Designing a nanobody against the addiction module toxin RelE

The target, RelE from Acetobacteraceae: MTDISGSSDDEQKVYKVEFDDEALEEWDALDGSIRKQFLKKLQKLKHNPYSPGNALTGGLAGYYKIKLRDVGYRLVYSIEEDRIVIFVLAVGRREDSEVYAEAMSRQK

The starting nanobody, numbered sequentially along its chain: EVQLVESGGGLVQAGGSLRLSCAASGSSVGSNTVGWYRQAPGKQRVVVASINSGDITGYSNSVKGRFTISRDNAKNTVYLQMNSLKPEDTAVYYCWLLDSNLELYWGQGTQVTVSS

Backbone model:
């Protein structure tokens, strides 16, 4: 993978990841193996967080999801382009429909 | 190695104030999101306050208007000013730092006890 720390170009933005305070509690509570799987996906998204296949609709239109299909977890995020930030709204199990309900309640 | 050391806890009467401090080393409080958890006996840790690298703050509903998070980047230190303390605020308070690799660090905590 090309390292964007090379100095000469106007570059691809590298987004910071920030968390809603309640989402940080959910992140902290994840099993370490689940957290590592999300980290791997987030590291890729930091270079381009716009992913049409992961876009949400309805009450979460304009937001995106990360799925961990093998373990049944979801992470919901938004993009704050003015600050170059991926903002995580909620993290949880898919079977616990609360992840989307929590994201709905935390919309900024 | 990131280390966080909390101080400033103690016993205080309801209605009183305390200021907690968190000295950080191994990572910058100014370029990361930092904040405070608390954990009361028998309860889960909850985020009380946070401040991000853009100086945007967050507070739980139970402390809004009473607690203020701040930082002094030159001293690499995070503060929590706690006013109008209530017995419900009794807990161990932990400073936390989320670094650019999304690793979460916290200290050993400082006890705050609010008597009525």
């Amino acid at each position: 993978m090309t390292d964007i720390s090379g100095s000469s170009d106007d570059e691809q933005k590298v987004y910071k990841v920030e968390f809603d305070d309640e989402a940080l509690e959910e992140w902290d509570a994840l099993d370490g193996s689940i957290r590592k799987q999300f980290l791997k996906k987030l590291q890729k998204l930091k270079h381009n967080p716009y992913s049409p296949g992961n876009a949400l609709t309805g009450g979460l239109a304009g937001y995106y999801k990360i799925k961990l299909r093998d373990v049944g977890y979801r992470l919901v995020y938004s993009i704050e382009e003015d600050r170059i930030v991926i903002f995580v709204l909620a993290v949880g199990r898919r079977e616990d429909s609360e992840v989307y309900a929590e994201a709905m309640s935390r919309q900024k | 190695e990131v280390q966080l050391v909390e101080s400033g806890g103690g016993l205080v009467q309801a209605g009183g104030s305390l200021r907690l401090s968190c000295a950080a080393s191994g990572s910058s409080v100014g370029s990361n999101t930092v904040g405070w958890y608390r954990q009361a006996p028998g309860k889960q840790r909850v985020v009380v306050a946070s401040i991000n690298s853009g100086d945007i703050t967050g507070y739980s509903n139970s402390v809004k208007g009473r607690f203020t998070i701040s930082r002094d980047n030159a001293k690499n230190t995070v503060y929590l000013q706690m006013n109008s303390l209530k017995p419900e605020d009794t807990a161990v308070y932990y400073c936390w730092l989320l670094d650019s690799n999304l690793e979460l660090y916290w200290g050993q905590g400082t006890q705050v006890t609010v008597s009525s």

All structures and binding effects here came from computation, and none was measured.

Candidate 1. Applied to the starting binder, the first parent, Ser50Tyr/Leu98Asp was predicted to be detrimental to binding. Ser50 in CDR2 had hydrogen-bonded to the target's Asp21, and Leu98 in CDR3 had rested against its Phe19 and Leu24. The candidate could not be placed reliably on the target. Either a bulky ring replacing a small hydroxyl or a charge entering a hydrophobic patch could have been responsible.

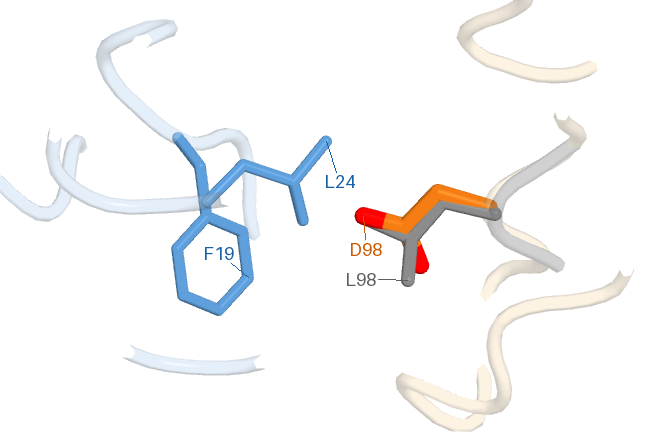
Leu98Asp overlaid on the parent's pose near target Phe19 and Leu24, with the old side chain gray, the new one orange and target residues blue. Only one of the repeated predictions is pictured each time, with dashes for its possible hydrogen bonds; some don't hold up in repeat predictions, and the text doesn't count them.

Candidate 2. For the Ser53Asn variant, predicted affinity fell sharply relative to the parent. This CDR2 serine had made a hydrogen bond to the target's Lys16, and no dependable pose emerged without it. Asparagine can also form hydrogen bonds, so the site probably depended on serine's small size or short reach.

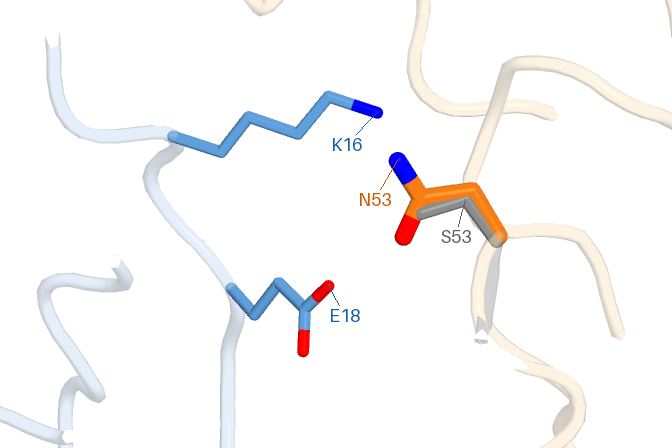
Ser53Asn overlaid on the parent's pose, with target Lys16 and Glu18.

Candidate 3. Next came Tyr59His/Ser100Ala, which left modelled binding about the same. Before and after, the binder's position 59 in CDR2 only grazed the target's Asp21, and position 100 in CDR3 only grazed its Lys46. Neither original side chain seemed to contribute much, and the parent was kept.

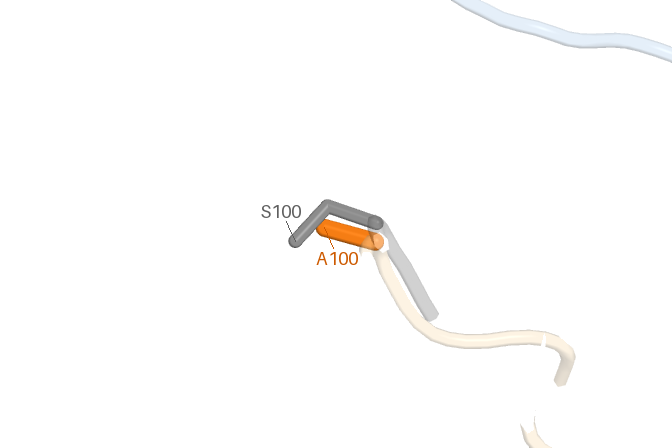
Ser100Ala, with no target residue close enough to be drawn.

Candidate 4. Ser100Tyr was expected to weaken the complex. The binder's serine had scarcely reached the target's Lys46, yet with tyrosine the binding pose became uncertain. Since alanine had been tolerated, this peripheral position may simply have lacked room for a large ring.

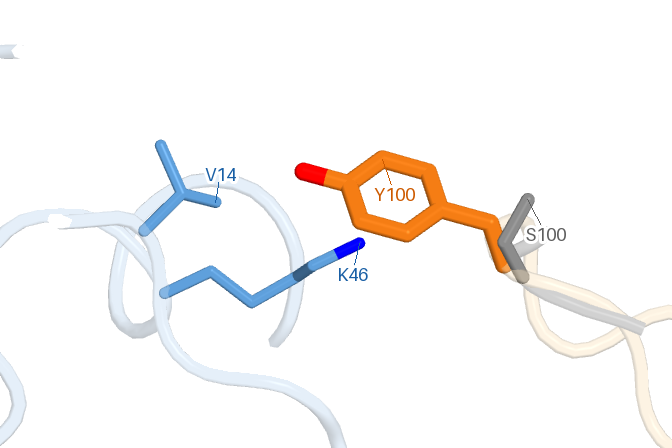
Ser100Tyr, with target Val14 and Lys46.

Candidate 5. On this prediction, Ile56Val would make binding weaker. Ile56 in CDR2 had lain against the target's Arg83, and the valine version gave no trustworthy pose. Arginine's long side chain offers a surface for nonpolar packing, and a residue one carbon smaller may have covered it less well.

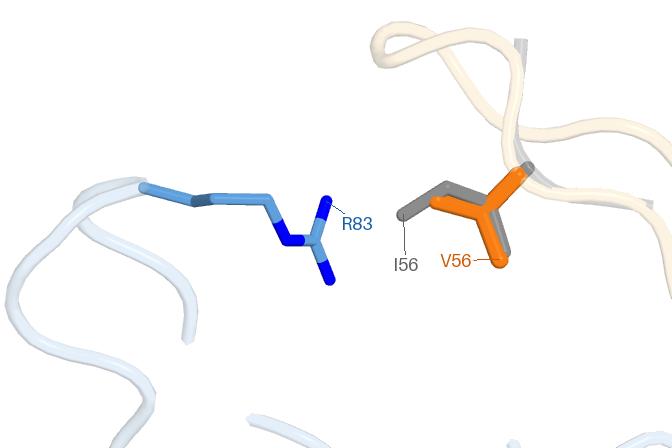
Ile56Val beside target Arg83.

Candidate 6. With Leu104Asn, the modelled binder held the target less firmly. Leu104 in CDR3 had packed against the target's Asp28, whereas the candidate found no clear placement. Although that neighbor was charged, the result suggested that leucine's nonpolar bulk served better here than a polar amide.

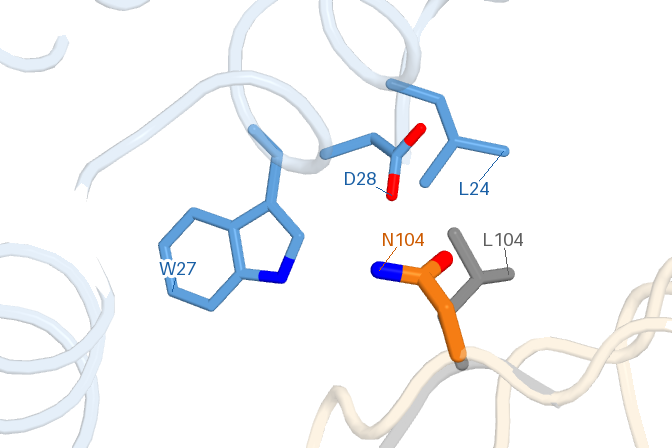
Leu104Asn overlaid on the parent's pose, with target Leu24, Trp27 and Asp28.

Candidate 7. Applied to the parent, Leu98Phe was predicted to harm binding. The mutation kept a hydrophobic residue where the binder met the target's Phe19 and Leu24, but the resulting pose was unreliable. Hydrophobicity alone was apparently not enough, perhaps because a flat, rigid ring could not fit the space that leucine filled.

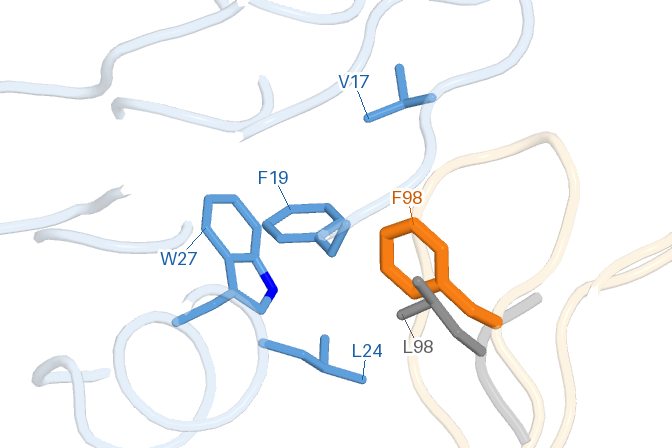
Leu98Phe among target Val17, Phe19, Leu24 and Trp27.

Candidate 8. For Ser53His/Leu98Val, computed affinity dropped steeply. In the parent, Ser53 had hydrogen-bonded to the target's Lys16 and Leu98 had packed against its Phe19 and Leu24; the candidate had no credible pose. One mutation enlarged a small polar residue and the other shortened a hydrophobic one, and this result could not separate their effects.

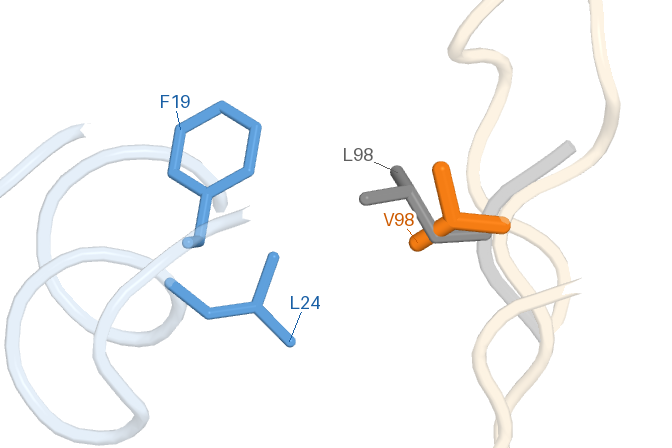
Leu98Val overlaid on the parent's pose, with target Phe19 and Leu24.

Candidate 9. Then came Thr33Glu, which badly hurt predicted binding. Thr33 in CDR1 had made only slight contact with the target's Glu18, and the glutamate version could not be positioned with confidence. An acid beside an acid is usually unfavorable, but the longer side chain may equally have crowded the interface.

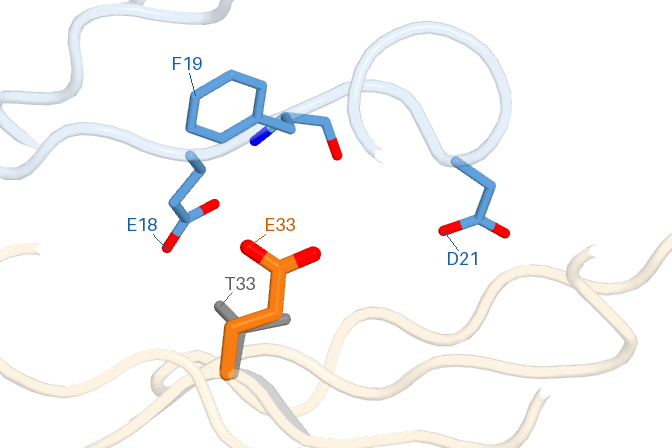
Thr33Glu overlaid on the parent's pose, with target Glu18, Phe19 and Asp21.

Candidate 10. Ser31Phe/Tyr59Leu was expected to leave the complex about as stable as before. Ser31 in CDR1 had just brushed the target's Lys16, while Phe31 hydrogen-bonded to it through the backbone, an interaction that requires no particular side chain. The binder's Ser53 switched its hydrogen bond from target Lys16 to Glu18, and Leu59, like the tyrosine, hardly touched target Asp21. The contacts shifted without clear benefit, so the parent stayed.

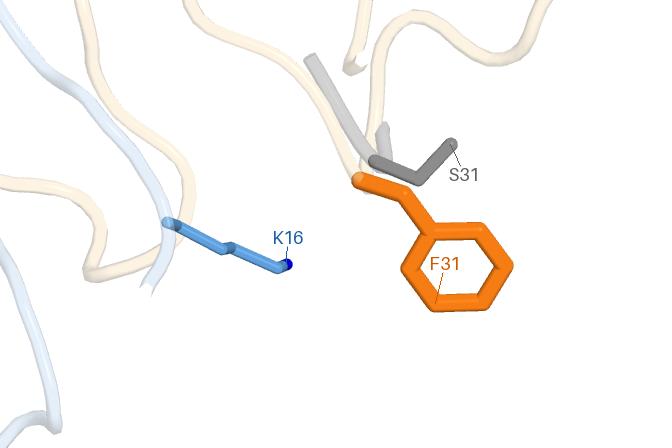
Ser31Phe beside target Lys16.

Candidate 11. By this prediction, Thr33Tyr/Leu98Gln would make binding much weaker. The binder's Thr33 had lightly touched the target's Glu18, and its Leu98 had sat against target Phe19 and Leu24. No convincing pose remained. Extra bulk at 33 and a polar amide at 98 were both plausible causes.

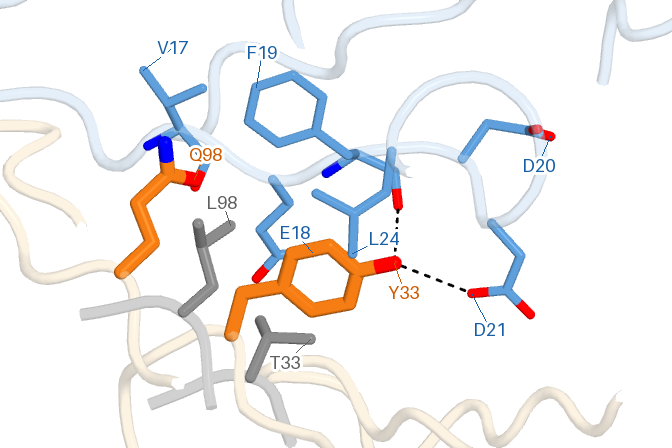
Thr33Tyr/Leu98Gln, with target residues including Glu18, Phe19, Asp21 and Leu24.

Candidate 12. With Leu98Val alone, the binder was predicted to hold the target far less firmly. Its pose was again uncertain, so this mutation could have accounted for candidate 8 by itself. Valine is shorter and branches nearer the backbone, and probably could not reach the target's Phe19 and Leu24 as leucine had. Together with the phenylalanine result, this pointed to a need for leucine's particular shape.

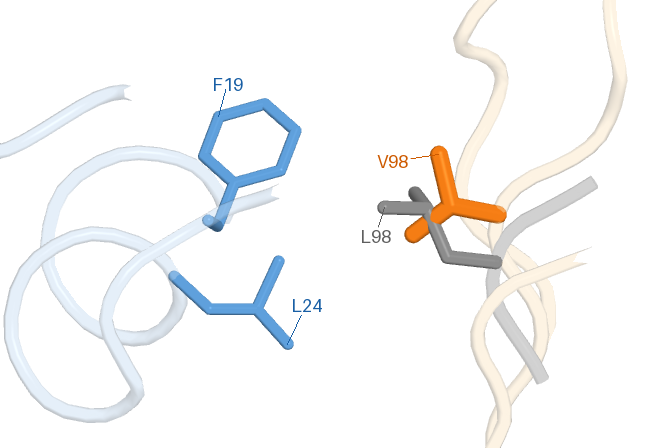
Leu98Val, with target Phe19 and Leu24.

Candidate 13. Applied to the parent, Gly54Ala was predicted to benefit binding. The CDR2 glycine had made no consistent contact, while alanine just reached the target's Arg83. So light a touch hardly explained the gain, although replacing a flexible glycine may also have steadied the loop. This candidate became the parent.

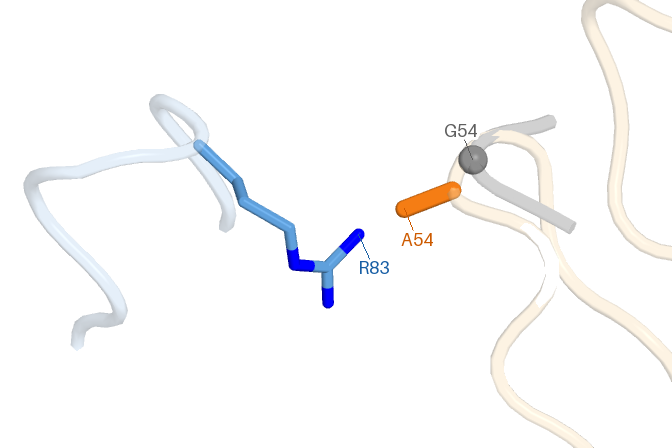
Gly54Ala near target Arg83.

Candidate 14. For the Tyr59Trp variant, modelled affinity fell a long way below that of the new parent. The binder's tyrosine had only skimmed the target's Asp21, and tryptophan left the pose in doubt. The loss of so faint a contact did not explain this. Histidine and leucine had been tolerated in earlier pairs, so the larger double ring may have been too bulky.

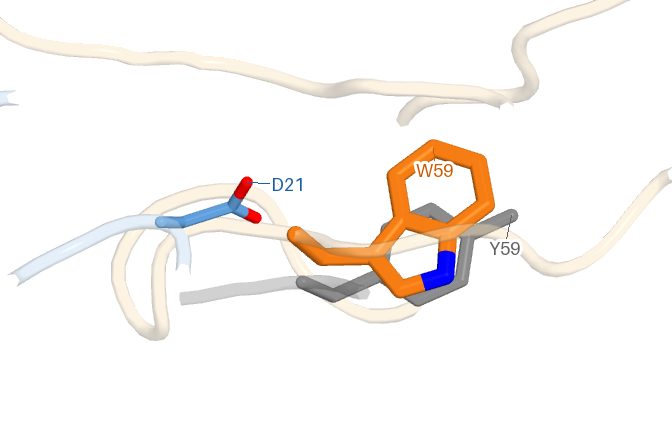
Tyr59Trp near target Asp21.

Candidate 15. Next was Thr33Arg, which severely hurt computed binding. A positive residue might have seemed a good partner for the target's Glu18, which the binder's threonine had grazed, but no reliable pose resulted. With both an acid and a base faring poorly here, limited space was a likelier explanation than charge.

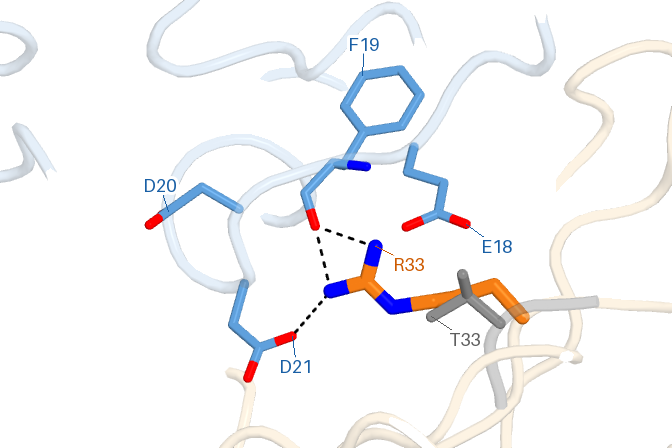
Thr33Arg, with target Glu18, Phe19, Asp20 and Asp21.

Candidate 16. Asn52Arg/Ala54Glu was expected to strengthen the complex greatly. Asn52 in CDR2 had packed against and hydrogen-bonded to the target's Glu18. Arg52 kept the packing and lost that bond, but also reached target Phe87 and hydrogen-bonded to the backbone of Phe19. The binder's Glu54 settled against target Arg83, which alanine had merely brushed. Between them, Ser53 gained hydrogen bonds to target Glu18 and Arg83. Each new side chain lay beside an opposite charge, which probably helped, but neither could take the credit alone. Both were carried into the new parent.

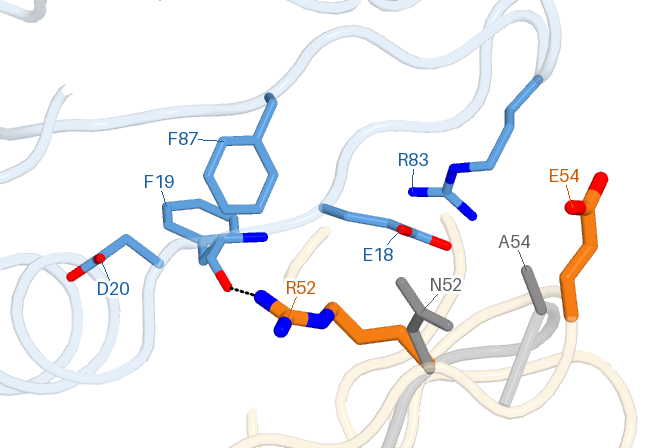
Asn52Arg/Ala54Glu, with target Glu18, Phe19, Asp20, Arg83 and Phe87.

Candidate 17. On this prediction, Ser53Tyr/Tyr59Arg would make binding far weaker. The binder's Ser53 now bonded to the target's Glu18 and Arg83 through both side-chain and backbone hydrogen bonds, whereas Tyr59 had little contact with target Asp21. The candidate had no well-defined pose. A large ring at 53 could easily have disrupted that network, though Arg59 may have contributed.

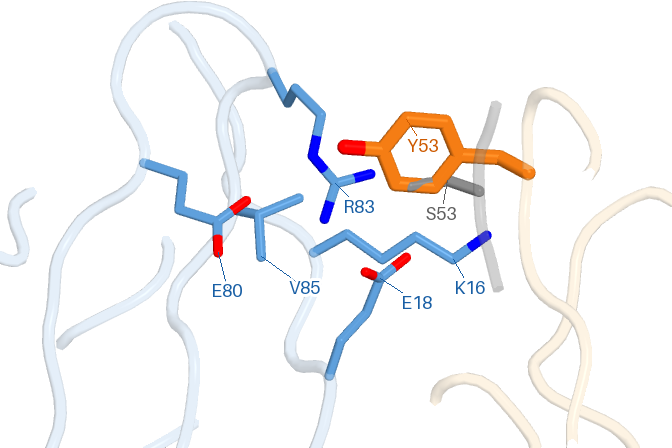
Ser53Tyr overlaid on the parent's pose, with target residues including Lys16, Glu18 and Arg83.

Candidate 18. With Thr33Arg/Leu104Asn, the modelled binder held the target much less firmly. The binder's Thr33 had still barely met the target's Glu18, while Leu104 had packed against both target Leu24 and Asp28. The pose became unreliable. Each mutation had already been unfavorable alone, and the remodelled CDR2 did not compensate for the pair.

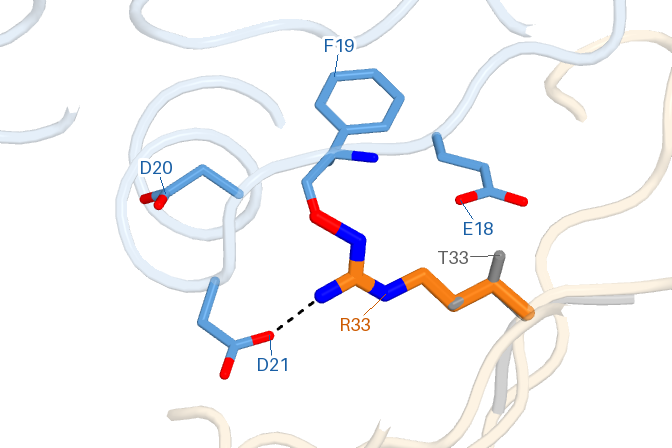
Thr33Arg in the double mutant, with target Glu18, Phe19, Asp20 and Asp21.

Candidate 19. Applied to this parent, Arg52His was predicted to be detrimental to binding. Histidine still packed against the target's Glu18, but lost the contact with its Phe87 and the hydrogen bond to its Phe19 backbone. Histidine is shorter and mostly uncharged, so arginine's reach, and perhaps its charge, appeared to matter. The parent was kept.

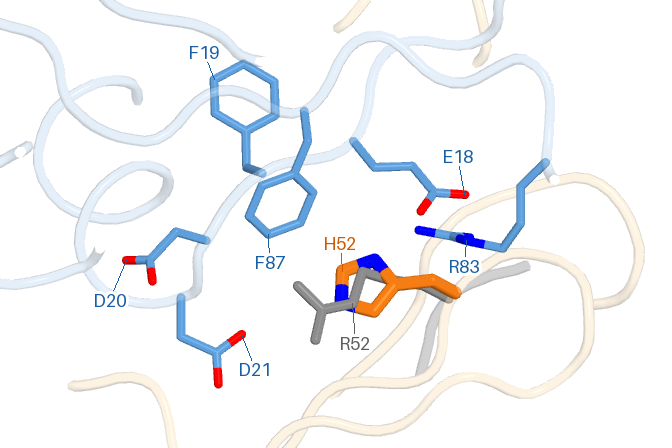
Arg52His, with target residues including Glu18, Phe19, Arg83 and Phe87.

The best design overall was candidate 16, carrying Asn52Arg/Gly54Glu relative to the start. It had a confidently modelled interface and was predicted to bind far better than the starting nanobody.

Its sequence: EVQLVESGGGLVQAGGSLRLSCAASGSSVGSNTVGWYRQAPGKQRVVVASIRSEDITGYSNSVKGRFTISRDNAKNTVYLQMNSLKPEDTAVYYCWLLDSNLELYWGQGTQVTVSS

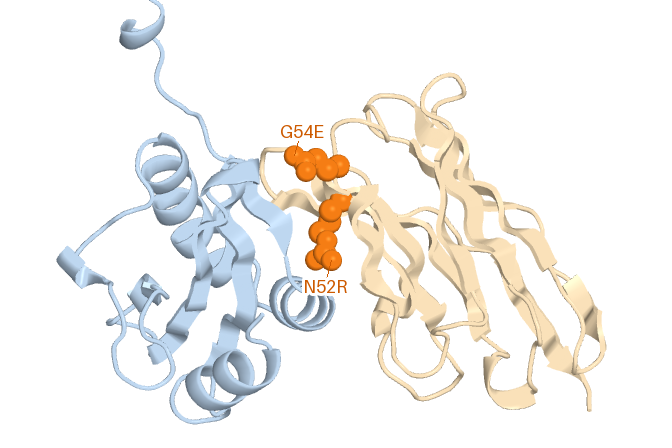
The final complex, with the target pale blue, the binder pale orange and the side chains that differ from the start shown as orange spheres.

The predictions favored a binder that paired a polar CDR2 with a hydrophobic CDR3. In CDR2, they favored a long, positive Arg52 reaching the target's Glu18, Phe19 and Phe87, and a small Ser53 hydrogen-bonding to its Glu18 and Arg83. Target Arg83 was covered by the binder's Ile56 and Glu54, the latter tested only alongside Arg52, while the binder's Ser50 bonded to target Asp21.

In CDR3, the predictions favored leucine at 98 against the target's Phe19 and Leu24, and at 104 against its Leu24 and Asp28. Other contacts were never varied: the binder's Trp96 lay on target Leu24, its Leu102 on target Val17, Phe19, Trp27 and Leu39, and its framework Val46 and Val47 on target Glu25.

The changes to avoid, by these predictions, were larger side chains at binder positions 33 and 53, tryptophan at 59, tyrosine at 100, shorter residues at 52 and 56, and reshaped or polar replacements for the leucines at 98 and 104. Even positions that made little contact with RelE often appeared to have little room to grow.